Client: An aspartate on one of the target's helices faces a nanobody's CDR3 loop. The target is a DUF86 domain-containing protein from Actinomycetes, and both chains are numbered sequentially, without antibody numbering.

Target: MTDDARVSRVLDDVKQFARTAERIVGRGREAFVDPDDDIVRRAGRSVIIDVSAAVDRLPDDFRARFPDVPWRDIRDTRNYVAHQYDGVRDDLIWSTLTSHLPALVRRLCDS

Starting nanobody: EVQLVESGGGVVQPGGSLRLSCVASRIVWGPLKMAWYRQTPGNQRDWLATISISGSTNYADSVKGRFTVSRDNAKNTVYLQMNSLRPEDTALYYCRDLSNDYWGQGTLVTVSS

This is the structural model for those sequences.
């Protein structure tokens, strides 16, 4: 598999994850933070983990073209989301889904 | 590439207050982990304060009790509240992204009578 084909497949996956995130946040902030129902929050965390794993498959020379992307933070997302260390809050996950994932997609994929 | 922008510097009298802001680039991922530094001419940058991923803060002895770091992740912004300012606090103030080792361009604070 060529690096161009791998990049194309990864970026297609990330775009699909971003579309899923749009549907998740479309349920609304109240559904996301509902203390009695965590399904929307769990779905949001799963998308963020999937993005992190997908980005990790990108070739080093592709990532080097985007020094403004915080690659280490994206790679480390799985740790903070999965373990809830140091009181990671729903607000941080919400900001990632509503603002930062769309910005990442635009930076990597926008033509 | 500039990934951080400081603002809020200016001229203030001794005993006064200023609030500095550090705005991260639009591509931010997870909690901001940041430190504030300052530099006078001819000297190295001095560490002042750190805010960790958890929100825990730590301060240099020279500013403890006078300076406070806070964070607004929704705005991708870290703040430095500076109270009881002294002429010795006159410096160029920088924020630094500790996860990605980005620096801002600095904002000037002048404390003069």
């Amino acid at each position: 598999m060529t690096d161009d084909a791998r990049v194309s497949r990864v970026l297609d996956d990330v775009k699909q994850f971003a579309r899923t995130a749009e549907r998740i946040v479309g349920r609304g902030r109240e559904a996301f933070v509902d203390p009695d129902d965590d399904i929307v929050r769990r779905a949001g965390r799963s998308v963020i983990i999937d993005v992190s794993a997908a980005v990790d498959r990108l070739p080093d020379d592709f990532r080097a073209r985007f020094p403004d992307v915080p690659w280490r933070d994206i790679r480390d997302t799985r740790n903070y989301v999965a373990h809830q260390y140091d009181g990671v809050r729903d607000d941080l996950i919400w900001s990632t889904l509503t603002s930062h994932l769309p910005a990442l997609v635009r930076r990597l994929c926008d033509s | 590439e500039v990934q951080l922008v400081e603002s809020g510097g200016g001229v203030v009298q001794p005993g006064g207050s200023l609030r500095l802001s550090c705005v991260a680039s639009r591509i931010v991922w997870g909690p901001l982990k940041m430190a504030w530094y300052r530099q006078t001419p001819g000297n190295q940058r001095d560490w002042l304060a750190t805010i960790s991923i958890s929100g825990s803060t730590n301060y240099a002895d020279s500013v403890k009790g006078r300076f406070t770091v806070s964070r607004d992740n929704a705005k991708n912004t870290v703040y430095l509240q500076m109270n009881s300012l002294r002429p010795e606090d006159t410096a160029l103030y920088y924020c630094r992204d500790l996860s990605n080792d980005y620096w801002g361009q600095g904002t000037l604070v002048t404390v003069s009578s």

How do they meet?

Consultant: The structures are computed, and every effect comes from comparing predicted interfaces rather than from measurement. That aspartate, Asp73, hydrogen-bonds to the binder's Ser99 and Asn100. In CDR1, the binder's Trp29 lies among target residues including Ile74, His100 and Leu104. Each round modifies the parent, the best design so far. Substituted residues are always the binder's, and the partners they contact are the target's.

Client: What do G30I and S99T do?

Consultant: Together they are predicted to improve binding greatly, and they become the parent. Gly30 hardly reaches the target, whereas Ile30 rests against Leu92 and the target's His100. Thr99 keeps serine's hydrogen bond to Asp73, packs against it and Arg72, and adds a backbone hydrogen bond to Arg72. Extra nonpolar surface plausibly helps, but the binder also shifts, and neither substitution can take sole credit.

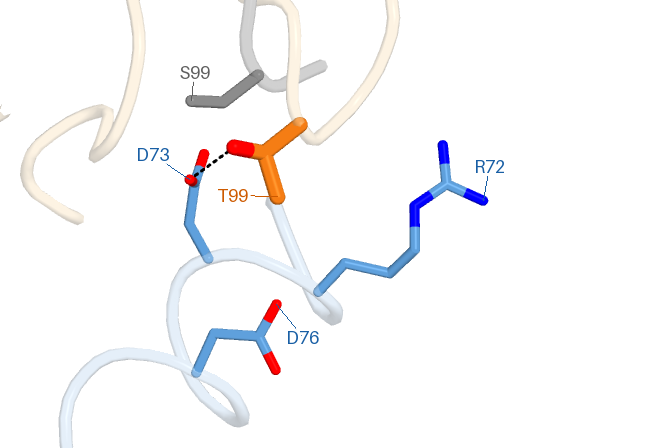
S99T beside the target's Arg72, Asp73 and Asp76, with the old side chain gray, the new one orange and target residues blue. Throughout, dashed lines are the polar contacts of just the one model drawn; some don't hold up in repeat predictions, and the text doesn't count them.

Client: What about I30S?

Consultant: It is predicted to be strongly deleterious. Ile30 covers Leu92 and the target's His100, while the serine variant has no reliable placement on the target. A small polar side chain probably cannot replace that hydrophobic contact.

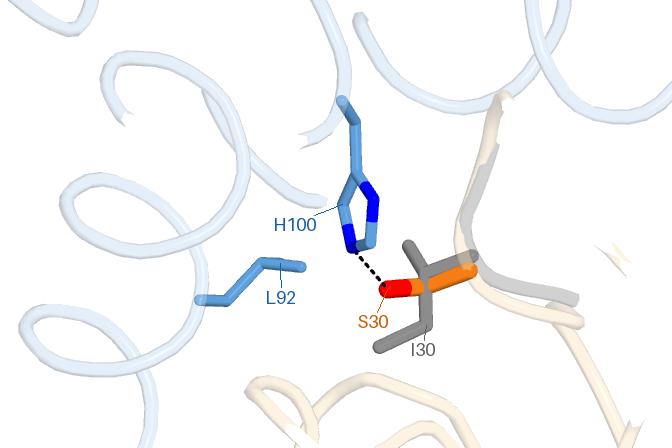
I30S with the target's Leu92 and His100.

Client: And L32Y with D97K?

Consultant: The pair is predicted to destabilize the complex severely. Leu32 in CDR1 lies across Asp73, Asp76, Thr77 and Tyr80, and Asp97 in CDR3 sits near the like-charged Asp73. Lysine might seem a natural remedy for that repulsion, but no dependable pose emerges, and this round cannot separate the two effects.

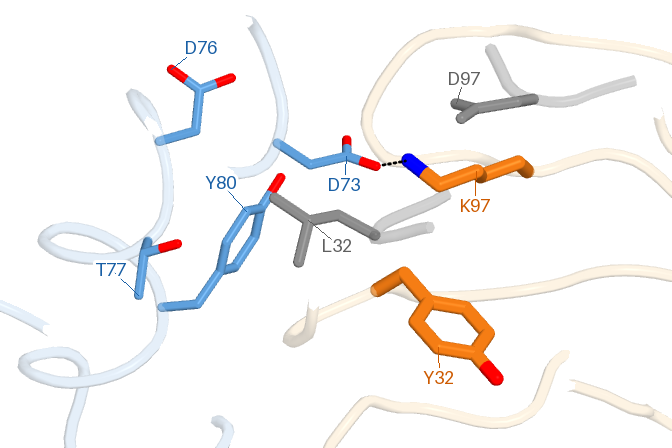
L32Y and D97K with the target's Asp73, Asp76, Thr77 and Tyr80.

Client: How does N100R fare?

Consultant: It is predicted to impair binding greatly. Asn100 hydrogen-bonds to Asp73 and the backbone of Arg72. Arginine keeps the contact with Pro70 but gives up both bonds, reaching the backbone of Asp68 instead. It seems too long to engage Asp73 from here, despite the opposite charge.

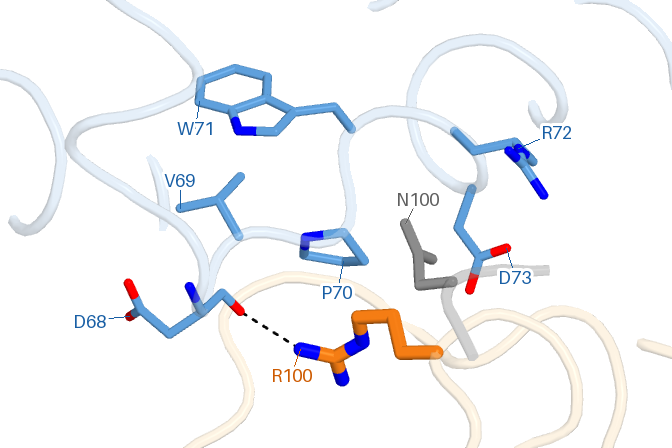
N100R with the target's Asp68, Pro70, Arg72 and Asp73.

Client: And N100S at the same position?

Consultant: This one is predicted to be beneficial, so it joins the parent. Ser100 lets go of Arg72, still touches Pro70, and hydrogen-bonds to both the side chain and backbone of Asp73. A short hydroxyl may fit this spot more closely than an amide, even though neighboring Thr99 loses its two hydrogen bonds.

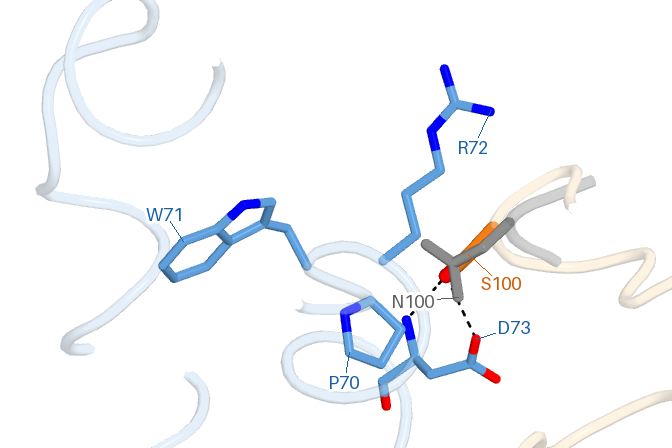
N100S with the target's Pro70, Trp71, Arg72 and Asp73.

Client: What happens with T99S and S100D?

Consultant: They are predicted to impair binding. Ser99 trades threonine's packing for hydrogen bonds to Arg72 and Asp73. Asp100 bonds to the backbone from Trp71 to Asp73, but puts a negative charge beside Asp73, where serine was an uncharged partner. Repulsion or lost packing could outweigh the added bonds.

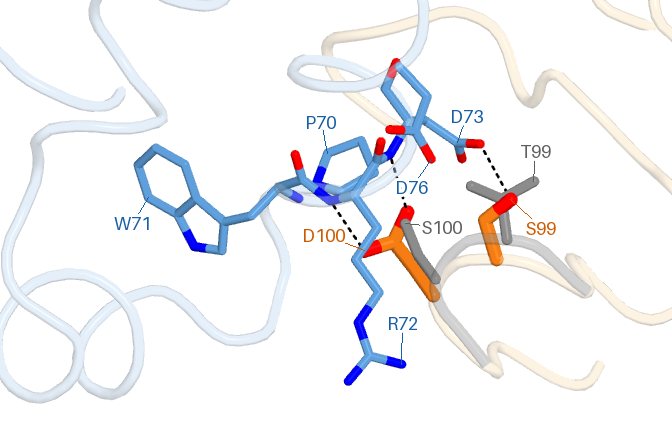
T99S and S100D with the target's Pro70, Trp71, Arg72 and Asp73.

Client: Back in CDR1, what of I27V with P31G?

Consultant: A large destabilization of the complex is predicted. Ile27 rests on Pro70, while the shorter valine meets Asp68 instead, and the binder's Val28 leaves Arg107. Pro31 only grazes Asp73, and glycine gains a backbone hydrogen bond to it. Removing proline may loosen the loop, though the altered packing could matter as much.

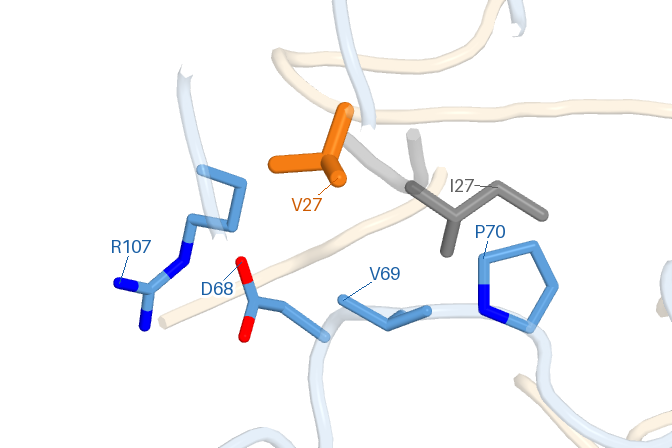
I27V with the target's Asp68, Val69, Pro70 and Arg107.

Client: What does S100A do?

Consultant: It is predicted to be deleterious. Alanine retains the contact with Pro70 but loses both of serine's hydrogen bonds to Asp73. Since only the hydroxyl is removed, small size alone is apparently not enough here.

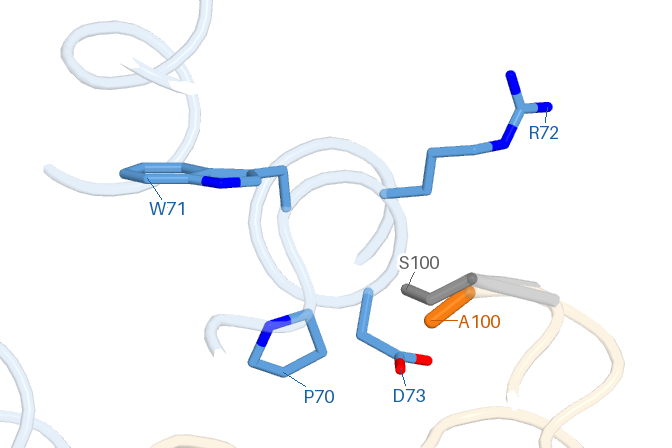
S100A with the target's Pro70, Trp71, Arg72 and Asp73.

Client: How about V28S and W29F?

Consultant: These are predicted to impair binding severely. Val28 touches Val69 and Arg107. Trp29 nestles among Pro70, Asp73, Ile74, Thr96, His100 and Leu104 of the target and hydrogen-bonds to Thr77. Serine removes nonpolar surface, and phenylalanine is smaller than tryptophan and lacks its ring NH. Either could explain why the variant finds no convincing pose.

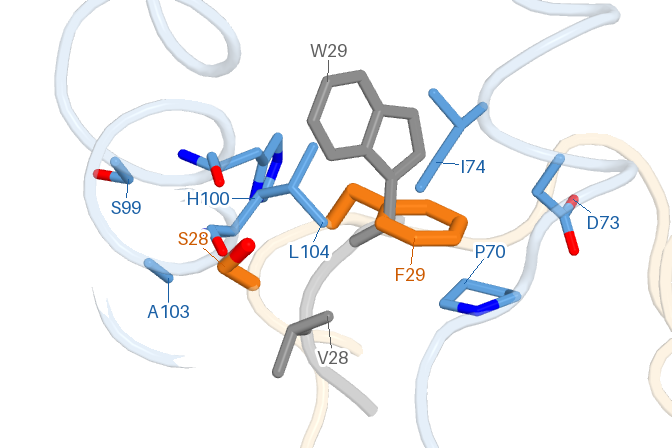
V28S and W29F, laid onto the parent's pose, with the target's Pro70, Ile74, His100 and Leu104.

Client: What is the effect of I30W?

Consultant: It is predicted to destabilize the complex. Tryptophan keeps isoleucine's contact with the target's His100 and extends to Thr77 and Leu92, but the binder's Val28 slips off Arg107. The bulky ring may displace the loop, so touching more of the target need not help.

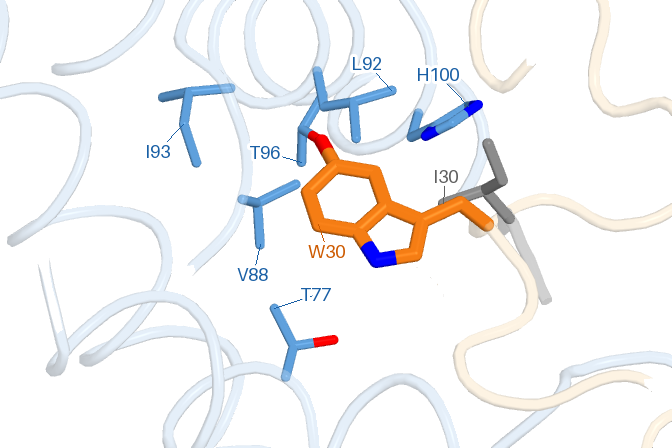
I30W with the target's Thr77, Leu92, Thr96 and His100.

Client: And L32T?

Consultant: The prediction is strongly deleterious. Threonine keeps the backbone hydrogen bond to Asp73 and adds one from its side chain, but lacks leucine's reach to Thr77 and Tyr80. The binder's Ser100 also loses Pro70 and its bond to the Asp73 backbone. One new polar contact seems a poor exchange for leucine's coverage of the helix.

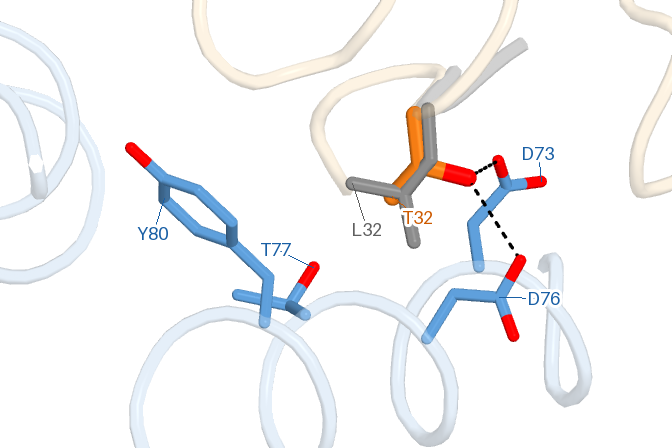
L32T with the target's Asp73, Asp76, Thr77 and Tyr80.

Client: What about W29N?

Consultant: It is predicted to destabilize the complex greatly, leaving no trustworthy pose. Asparagine can donate a hydrogen bond, as Trp29 does to Thr77, but cannot fill the space between Ile74, Leu104 and their neighbors. This substitution stands alone, so it points to the large indole ring as an anchor.

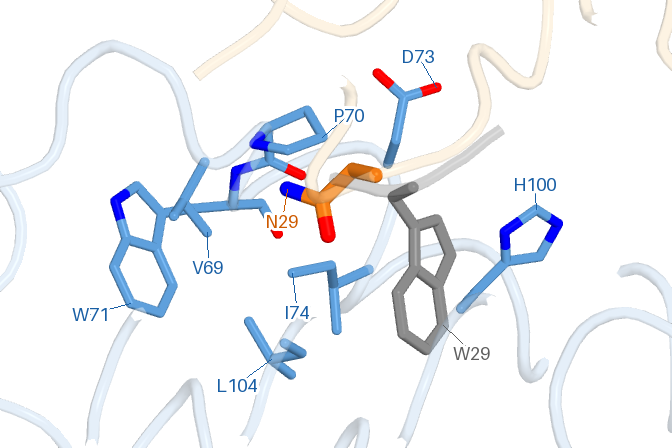
W29N, laid onto the parent's pose, with the target's Pro70, Ile74, His100 and Leu104.

Client: How do I30G and T99Y fare?

Consultant: They are predicted to be highly deleterious. Glycine gives up isoleucine's contact with the target's His100 and only brushes the surface. Tyr99 packs against Arg72 and Asp73, as threonine does, and bonds to the Arg72 backbone. The binder shifts, and its Leu32 loses Asp76 and the hydrogen bond to Asp73. Lost packing at position 30 would echo I30S, but tyrosine's bulk may contribute.

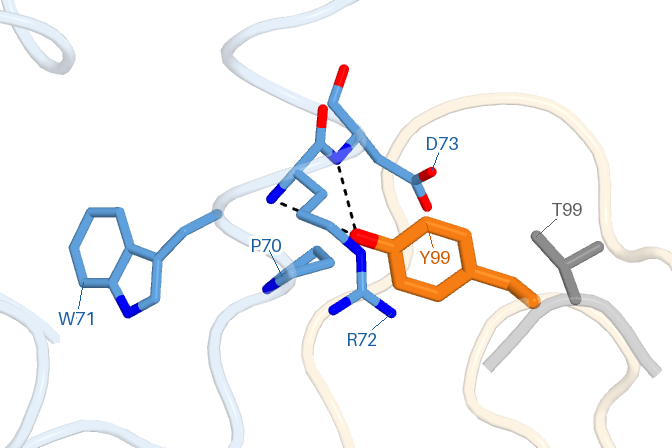
T99Y with the target's Pro70, Arg72 and Asp73, the old binder laid onto the new pose.

Client: And T99Y with I53M?

Consultant: This pair is predicted to impair binding greatly, with no reliable pose. Ile53 in CDR2 sits against Tyr80 and Leu92, a hydrophobic patch that flexible methionine may fit less snugly. Tyrosine could also crowd Arg72 and Asp73, where Thr99 sits. It features in both setbacks, but never alone.

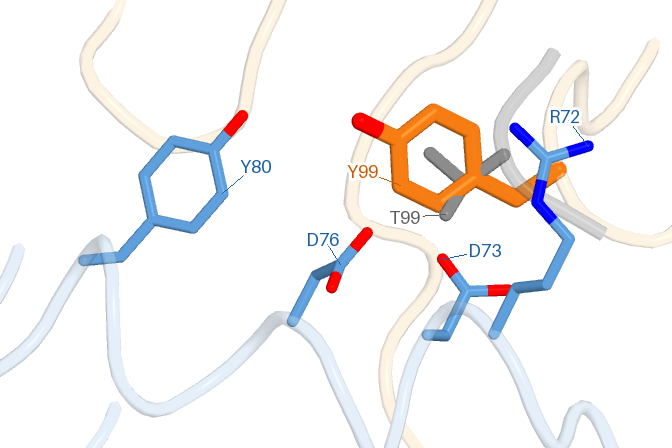
T99Y with the target's Arg72, Asp73, Asp76 and Tyr80.

Client: What comes of L32F with Y102D?

Consultant: Together they are predicted to destabilize the complex sharply. Phe32 retains all of leucine's partners. Tyr102 in CDR3 rests on Pro70 and hydrogen-bonds to the backbones of Pro67 and Val69, whereas aspartate makes no lasting contact. That loss is the more visible explanation, although phenylalanine's shape may also cost something.

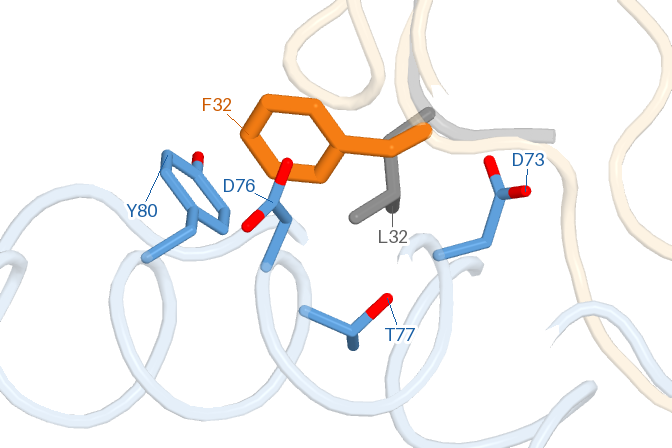
L32F with the target's Asp73, Asp76, Thr77 and Tyr80.

Client: What does L32Y do by itself?

Consultant: It is predicted to impair binding. Tyrosine keeps leucine's contacts with Asp73, Asp76 and Thr77 but loses Tyr80, while the binder's Trp29 leaves Pro70 and Val28 leaves Arg107. The larger ring probably nudges CDR1 out of place. The setback is milder than with D97K alongside, hinting that lysine adds a cost, though the parents differ.

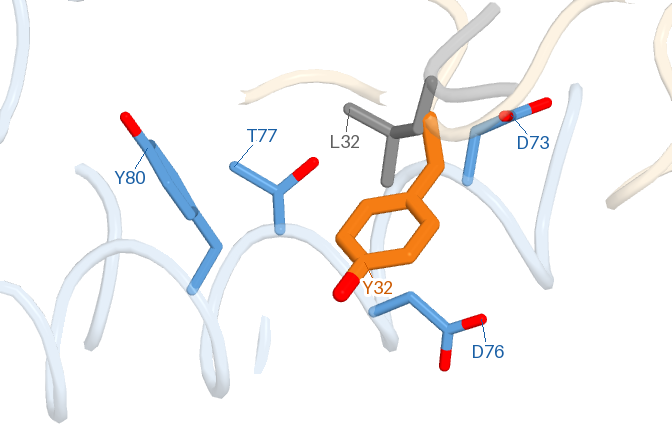
L32Y with the target's Asp73, Asp76, Thr77 and Tyr80.

Client: And Y102L?

Consultant: It is predicted to be deleterious. Leucine still lies against Pro70 but cannot make tyrosine's hydrogen bonds to the backbones of Pro67 and Val69. This target loop appears to reward a ring that both packs and presents a hydroxyl.

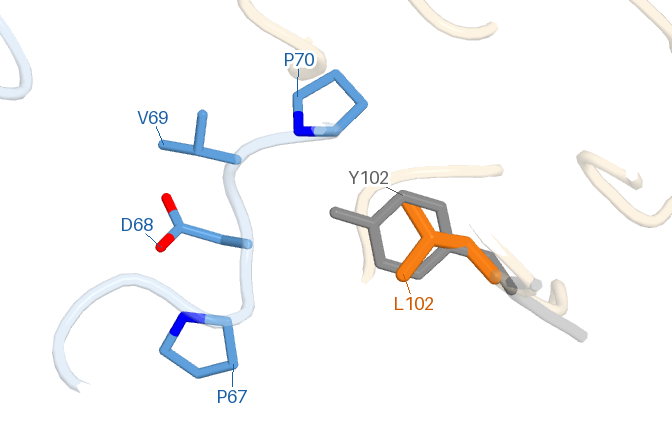
Y102L with the target's Pro67, Asp68, Val69 and Pro70.

Client: Which design comes out best overall?

Consultant: The one carrying G30I, S99T and N100S. Its modelled interface is confident, and it is predicted to improve binding greatly over the start.

Its sequence is: EVQLVESGGGVVQPGGSLRLSCVASRIVWIPLKMAWYRQTPGNQRDWLATISISGSTNYADSVKGRFTVSRDNAKNTVYLQMNSLRPEDTALYYCRDLTSDYWGQGTLVTVSS

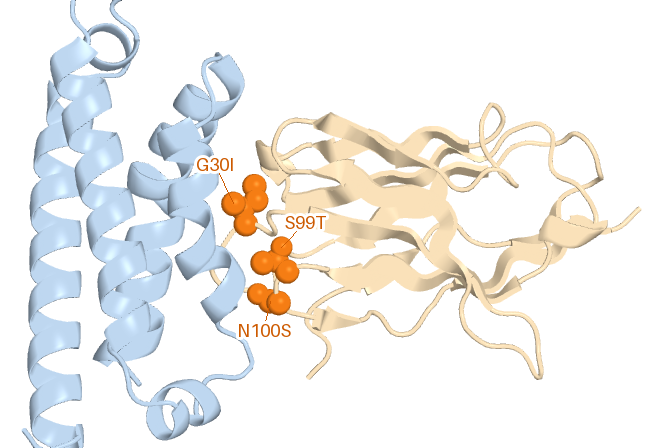
The whole final complex, with the target pale blue, the binder pale orange and side chains that differ from the start as orange spheres.

Client: So what does this target want from a binder?

Consultant: The predictions favor a closely fitted, hydrophobic CDR1. That means tryptophan at 29 among the target's Ile74, His100 and Leu104, isoleucine at 30 against His100, and leucine at 32 across the helix from Asp73 to Tyr80. In CDR3 they favor serine at 100, offering a short hydrogen-bond donor to Asp73, and tyrosine at 102 for the loop from Pro67 to Pro70. The binder's Ile27, Val28, Pro31, Ile53, Asp97 and Thr99 are reasonable to keep, though their evidence comes only from paired substitutions.

The predictions argue against small polar residues at 29, 30 and 32, against tryptophan at 30 or tyrosine at 32, and against losing the hydroxyl at 100 or 102. Arginine at 100 is disfavored too, as is aspartate there, more tentatively. Around Asp73, a compact, uncharged hydrogen-bond partner is expected to serve better than a long side chain of opposite charge.